The target is an Rrf2 family transcriptional regulator from Tetragenococcus.

Target sequence: MMLFFFGKIIYGYYLSFKGEMVMRLKRSLEEAVYVLLILAKKEGDNPVKSYRISKQLGVSDSYLKKILRKLVLGGVVNSTSSKGGGFKLAKPIENIFMIDVYYAIEGKNSCVQLRNLAGQVFSSYDESKKVEDNMFGLFNESEQSFLNKLADYPLVKLMQ

Starting antibody Fv (numbered sequentially along each chain; H: marks heavy, L: light, and target residues have no prefix): VH: QVQLVQSGAEVKKPGASVKVSCKASGYTFTDNSINWVRQAPGQGLEWIGVIEPSDNYKWLDQKFKDRVTITVDKSTSTAYMELSSLRSEDTAVYYCARGKGYRGPLEYWGQGTLVTVSS VL: EIVLTQSPATLSLSPGERATLSCRASESVKHYFNNRFNWFQQKPGQPPKLLIHAASKLASGVPSRFSGSGSGTDFTLTISSLEPEDFAVYFCQQSNSASRTFGGGTKVEIK

This is the structural model for those sequences.
Amino acid sequence: MMLFFFGKIIYGYYLSFKGEMVMRLKRSLEEAVYVLLILAKKEGDNPVKSYRISKQLGVSDSYLKKILRKLVLGGVVNSTSSKGGGFKLAKPIENIFMIDVYYAIEGKNSCVQLRNLAGQVFSSYDESKKVEDNMFGLFNESEQSFLNKLADYPLVKLMQ
Amino acid sequence: QVQLVQSGAEVKKPGASVKVSCKASGYTFTDNSINWVRQAPGQGLEWIGVIEPSDNYKWLDQKFKDRVTITVDKSTSTAYMELSSLRSEDTAVYYCARGKGYRGPLEYWGQGTLVTVSS
Amino acid sequence: EIVLTQSPATLSLSPGERATLSCRASESVKHYFNNRFNWFQQKPGQPPKLLIHAASKLASGVPSRFSGSGSGTDFTLTISSLEPEDFAVYFCQQSNSASRTFGGGTKVEIK
């Protein structure tokens, strides 16, 4: 079973509970969501300068640019011209889902990393393999359930 | 057993409105979405919109957003779709369908409600 | 809007034959590792019935003679050996965009 840390570091300490693995979300995930909502609320097609976004969020412009770069590489934001350019959504907000932001910030690599130690506990190869397969199956299904919830959540839902 | 039971057939004149109901049973109403789909006689399927009863989130296809209102009544586990300013090309069978969440497959369908718009 | 183009429009076959139905999307309906793509069967006077979801996964109670394949933009529904009850209209559908869209249908009719 996989536990989730929610939000800030304060919650992370408590939810790291059970000696089993938990997933910790980066602070920049929440900030990336707000960046996209800011871009969605702007009128017209005009790109938004990074310093306006960073000022509104109360973060440094250099830190915000790191978030924006990840969102550009993730295909959620487009940037225009290098110097003095701006940023806008790469697609309508209703076609941007929470998983798009999650993958842009957290990466696509699975958090399920098992050492496959069953052979040290069980004498038969078949028993060891069955235990390892069942454990991997449980953790993989739990991760997929988390990802599926994010994949079904359009960012536009936060604006209602 | 999951069941979606729709209101009966309706005959309307151009310019009128119609409200189709879809009563759900056999599951927790707030755990799934209700989608609306129509099919003109001899034609294909056209998606109208979705509502999530848990938080009343809704989204309509652009073609319908000015004429369709979708709502739910949680106390009766019933979804409603109202189409206003009816035209002859709105003559169709209107279906409700249950999806798992916003984007999930439409596994359970109502029996359909024929709406006929004639002058 | 994501347009789904089905081919052929009509497929005339006999019971026991293999049916192959195609659907092409105007842009990818794959969101990371998920194909947001479904197949439906519809018989006269009935609502659509879900056959395949996630491009290749059989819906509950659907016989194993039905299979789905493809990814991204190109999808195929296969009926390995047609039964009398399989003569119907088949629709593809995507749920990758905010609005779901359906293909125009393929009618599988008895030769």

All structures and binding effects here are model predictions, and experiments might show otherwise.

## Variant 1

In H:K100H/L:H31V/L:A98Y, the original H:K100 grazes D152, L:H31 rests on F97 and hydrogen-bonds to D100, and L:A98 lies against E94 with its backbone bonded to N95. The prediction suggests much poorer binding, and the starting design stays. No reliable pose emerges. Valine cannot make the histidine's hydrogen bond and tyrosine may crowd E94, but the effects cannot be separated.

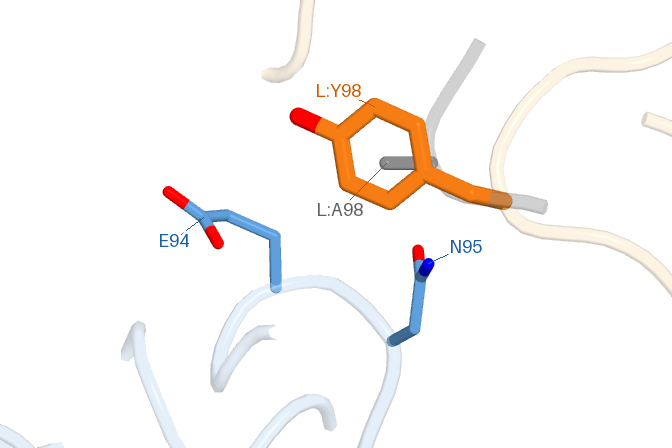
L:A98Y beside E94 and N95, with the old side chain gray, the new one orange and target residues blue. Here and below, any dashes link polar atoms that lie close in one sampled model; the description keeps to bonds found in a majority of the models.

## Variant 2

H:K100A/L:H31R/L:R36I replaces the lysine near D152, the histidine on F97 and D100, and an arginine brushing A151. This variant is predicted to be less able to bind and is dropped. Its placement is uncertain. Arginine could in principle pair with D100, but may fit less well than a compact ring, and the other changes could also be responsible.

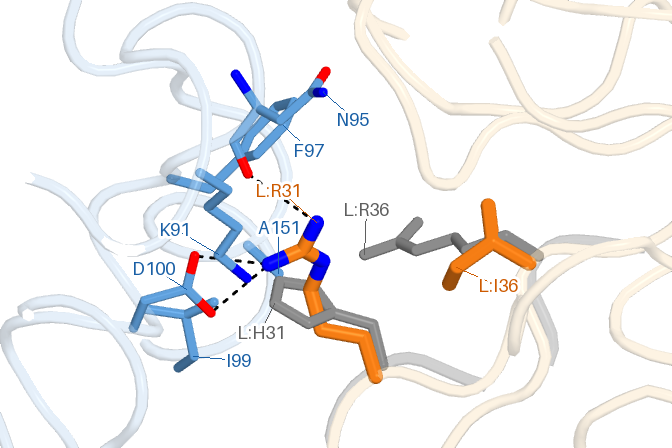
L:H31R and L:R36I with target residues including F97, D100 and A151.

## Variant 3

H:Y57Q/L:N34L/L:S97D alters a CDR-H2 tyrosine lying across P154, V156, K157 and Q160, plus light-chain residues that skim N148 and N95, respectively. Modelled binding deteriorates sharply, so none is kept. With no dependable pose, the cause is open, though losing the ring's broad packing surface is plausible.

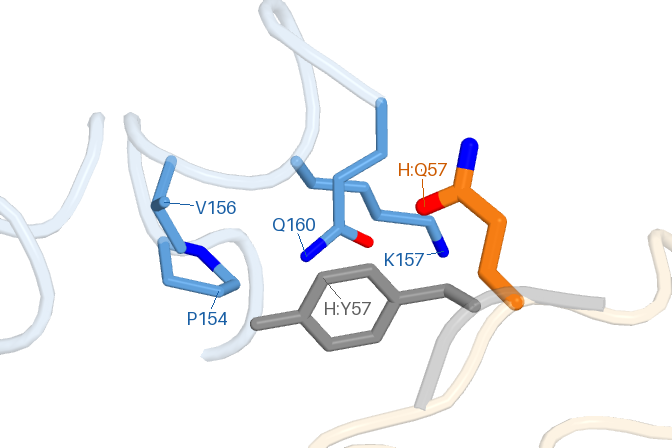
H:Y57Q beside P154, V156, K157 and Q160.

## Variant 4

H:D55K reverses the charge of a CDR-H2 aspartate that forms a salt bridge with K157. The change is predicted to be strongly affinity-reducing and is discarded. The complex has no trustworthy pose, but here only one position differs. A lysine facing K157 likely turns attraction into repulsion.

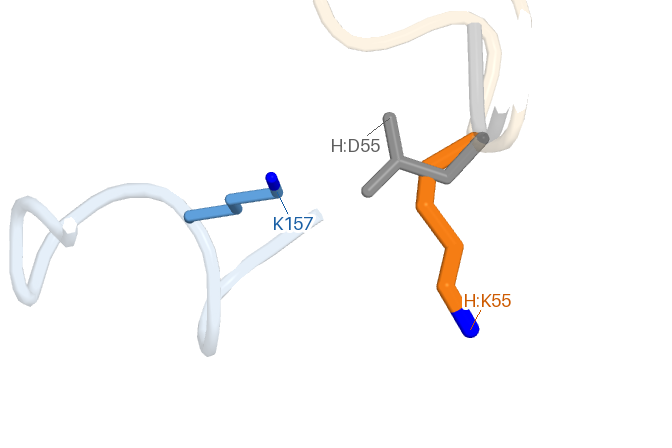
H:D55K near K157, with the variant laid onto the earlier design's pose.

## Variant 5

H:Y57R/H:Y102R/L:F33N replaces three aromatics. H:Y57 covers the patch around V156, H:Y102 in CDR-H3 sits on F97 and P154 with a backbone bond to D152, and L:F33 just reaches Y103. The computed effect on binding is highly unfavorable, leaving the starting design in place. No clear pose results. Charged side chains may suit these largely nonpolar patches poorly, especially near the positive K157.

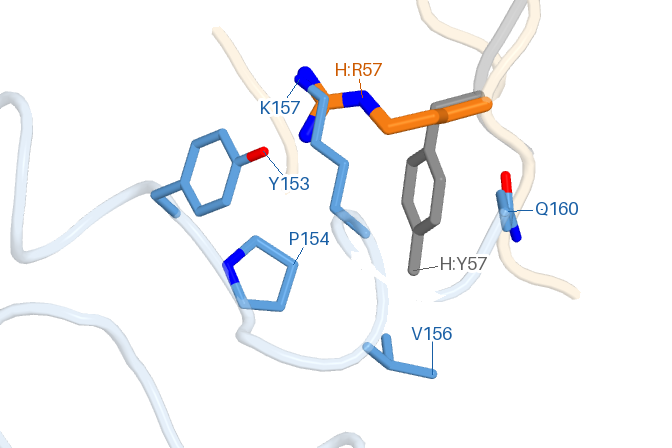
H:Y57R near P154, V156, K157 and Q160, with the variant overlaid on the earlier design's pose.

## Variant 6

H:Y102F removes the hydroxyl from the ring that meets F97 and P154. Predicted affinity is about level with the running best, so tyrosine stays. Phenylalanine keeps the same packing and the backbone bond to D152, suggesting that the hydroxyl adds little.

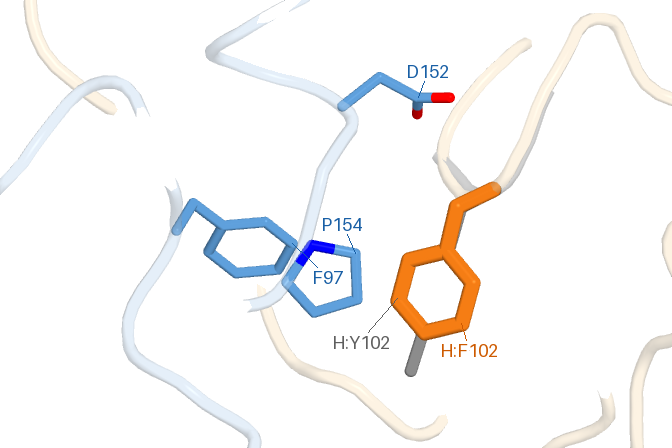
H:Y102F with F97, D152 and P154.

## Variant 7

L:S97I changes a CDR-L3 serine in marginal contact with N95. Modelling suggests better binding, and this becomes the running best. Isoleucine packs against N95, probably because its larger nonpolar side chain fills space that serine leaves open.

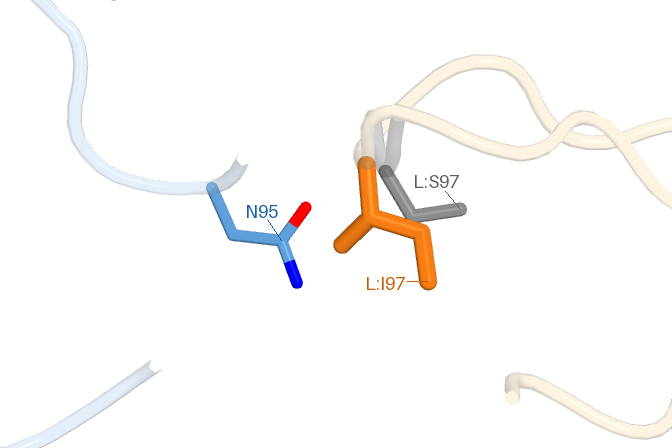
L:S97I next to N95.

## Variant 8

H:Y57E/H:R103V/L:Y32Q acts on three loops. H:Y57 contacts V156, K157 and Q160, while H:R103 leans on F97 and hydrogen-bonds to the A151 backbone and, through its own backbone, to D152. L:Y32 spans I99, D100, Y103 and K108 and hydrogen-bonds to D100. The variant is expected to be far less able to bind and is set aside. It has no settled pose. Removing so much packing and hydrogen bonding at once probably explains this, without singling out a position.

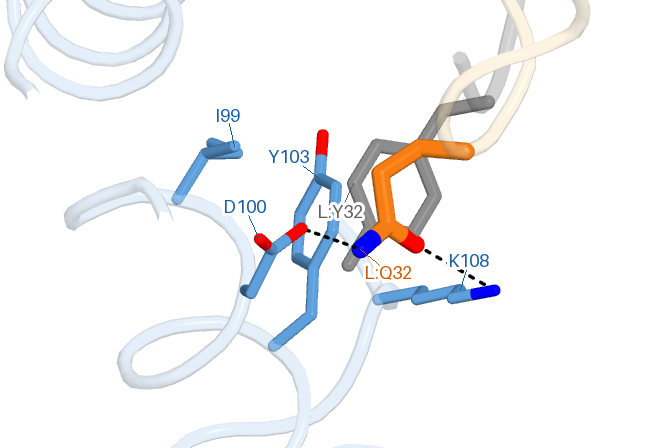
L:Y32Q among I99, D100, Y103 and K108.

## Variant 9

L:F33W enlarges a CDR-L1 ring that only brushes Y103. Predicted binding remains comparable, and the running best is unchanged. Tryptophan reaches I99, Y103, Q144 and L147, a mostly nonpolar helical surface suited to a large ring. The contacts do not explain why this brings no gain.

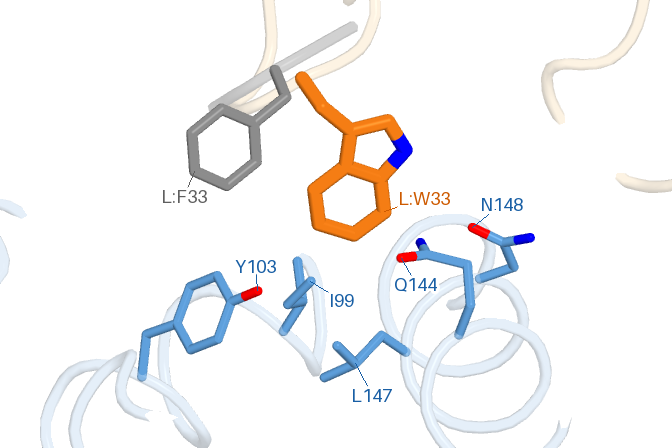
L:F33W with I99, Y103, Q144, L147 and N148.

## Variant 10

H:Y57F takes the hydroxyl off the ring over V156, K157 and Q160. It is predicted to be roughly affinity-neutral and is not adopted. Phenylalanine holds these contacts and adds P154. Elsewhere, H:Y102 gains a hydrogen bond to the E94 backbone and H:E52 is no longer close to the like-charged D152, but H:Y102 and H:R103 lose their backbone bonds to D152. These shifts may cancel out.

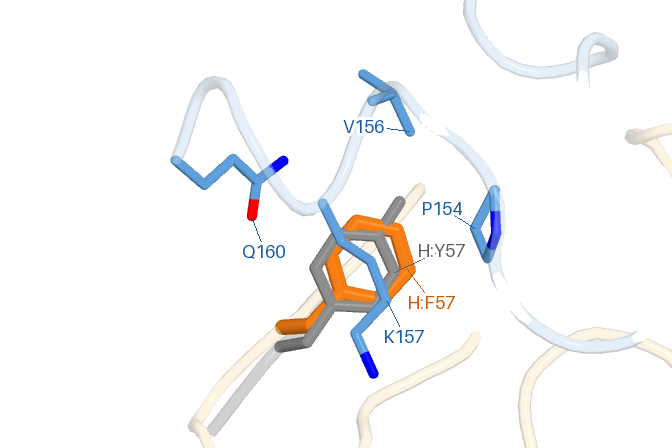
H:Y57F beside P154, V156, K157 and Q160.

## Variant 11

H:Y57F/L:A98T/L:S99L pairs the same ring change with two in CDR-L3, where L:A98 touches E94 and bonds to N95 through its backbone, and L:S99 has no consistent contact. The computed effect on binding is favorable, and all three carry forward.

L:T98 keeps alanine's contacts and adds a hydrogen bond to the E94 backbone. H:F57 packs as tyrosine did, L:L99 makes no lasting contact, and H:Y102 and H:R103 now press against D152. Since H:Y57F alone makes little difference, the CDR-L3 changes probably contribute, perhaps through threonine's hydroxyl, though neither is isolated.

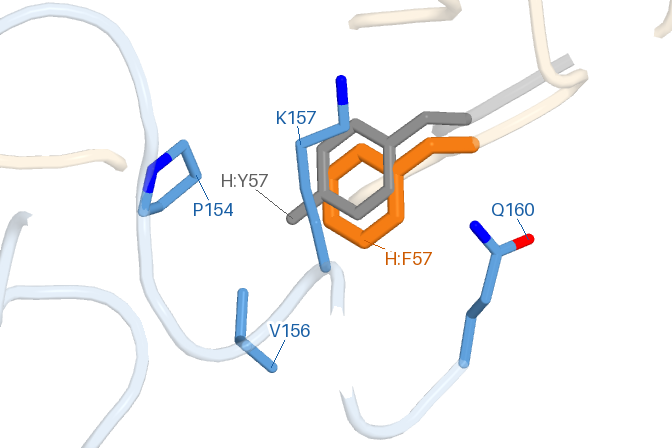
H:Y57F with P154, V156, K157 and Q160.

## Variant 12

L:Y32V shrinks the tyrosine that contacts I99, D100, Y103 and K108. Predicted affinity decreases relative to the running best, so tyrosine is retained. Valine still meets I99 and Y103 but loses K108 and D100, including the hydrogen bond. The site seems to need tyrosine's reach, its polar tip, or both.

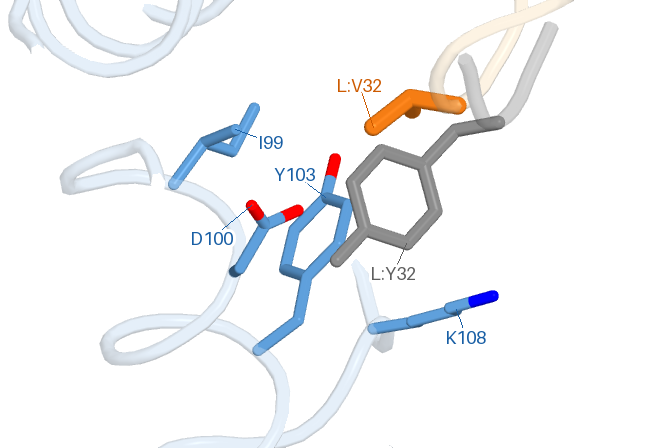
L:Y32V among I99, D100, Y103 and K108.

## Variant 13

In L:F33W/L:R36Y/L:S95T, the outgoing L:R36 grazes A151, while L:F33 and L:S95 have no regular target contact in the running best. The prediction points to better binding, and all three join the running best.

L:W33 again covers I99, Y103, Q144 and L147. L:Y36 only skims A151, L:T95 makes no stable contact, and H:R103 stops packing against D152. Tryptophan supplies the visible new contacts, yet alone it gave no predicted gain in variant 9. The benefit may depend on its companions or on the changes adopted since.

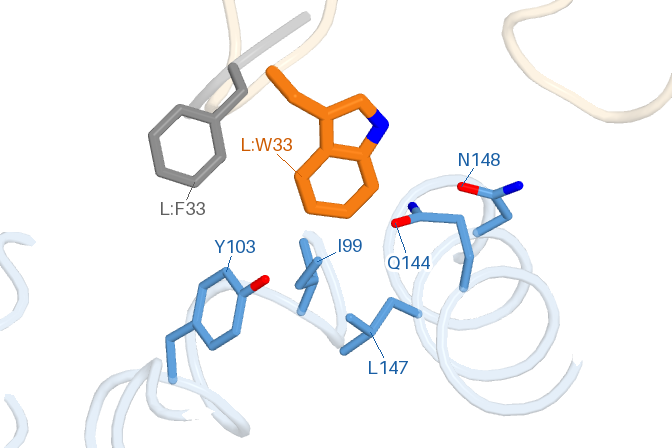
L:F33W beside I99, Y103, Q144, L147 and N148.

## Variant 14

H:D55A/H:F57A/H:Y102F changes the salt-bridge partner of K157, the ring on V156, K157 and Q160, and the tyrosine on F97, D152 and P154. The variant is predicted to be less able to bind and is not kept.

H:A55 only brushes K157 and Q160, and H:A57 retains just Q160. H:W59 picks up V156, while H:E52 comes close to the like-charged D152. H:F102 preserves its contacts, as in variant 6, so the lost salt bridge and ring in CDR-H2 are the likelier causes.

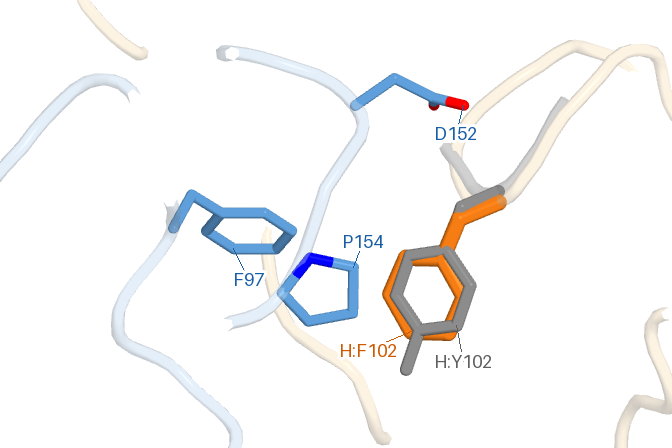
H:Y102F next to F97, D152 and P154.

## Variant 15

H:G101K/L:N34K/L:K57T replaces a CDR-H3 glycine at the edge of D152 and two light-chain residues with no persistent target contact. Modelled binding stays comparable, and the running best stands. H:K101 lies against D152 without forming a salt bridge, and the other two still make no firm contact, which may be why little changes.

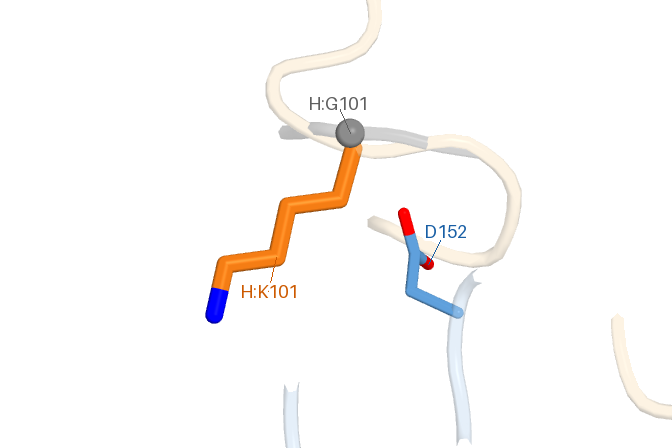
H:G101K beside D152.

## What the target wants

The overall best is variant 13, which carries H:Y57F/L:F33W/L:R36Y/L:S95T/L:S97I/L:A98T/L:S99L. It has a confidently modelled interface and is predicted to bind far better than the starting design.

Final sequence: VH: QVQLVQSGAEVKKPGASVKVSCKASGYTFTDNSINWVRQAPGQGLEWIGVIEPSDNFKWLDQKFKDRVTITVDKSTSTAYMELSSLRSEDTAVYYCARGKGYRGPLEYWGQGTLVTVSS VL: EIVLTQSPATLSLSPGERATLSCRASESVKHYWNNYFNWFQQKPGQPPKLLIHAASKLASGVPSRFSGSGSGTDFTLTISSLEPEDFAVYFCQQTNITLRTFGGGTKVEIK

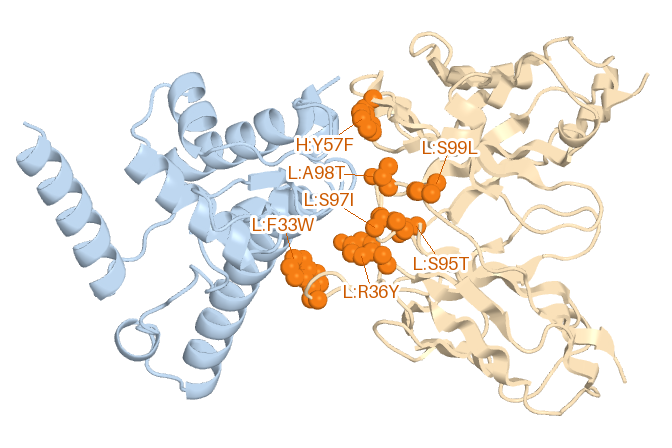
The whole final complex, with the target pale blue, the binder pale orange and side chains that differ from the start as orange spheres.

On the heavy chain, the predictions favor acidic residues facing K157, supplied by H:E52 and H:D55, and an aromatic ring at H:57 over V156, K157 and Q160. Tyrosine or phenylalanine serves there, and also at H:102 against F97 and P154. H:R103 on F97 and A151 and H:W59 on E94 add to the interface, though neither is tested alone.

On the light chain, they favor tyrosine at L:32 for packing and a hydrogen bond to D100, which L:H31 also engages, and isoleucine at L:97 against N95. A small hydroxyl-bearing residue at L:98 near E94 and tryptophan at L:33 over I99, Y103, Q144 and L147 are favored only as parts of combinations.

The predictions argue against a positive charge at H:55 and a small side chain at L:32. They also disfavor every variant that removes the ring at H:57 or replaces L:H31, although those changes always come with others.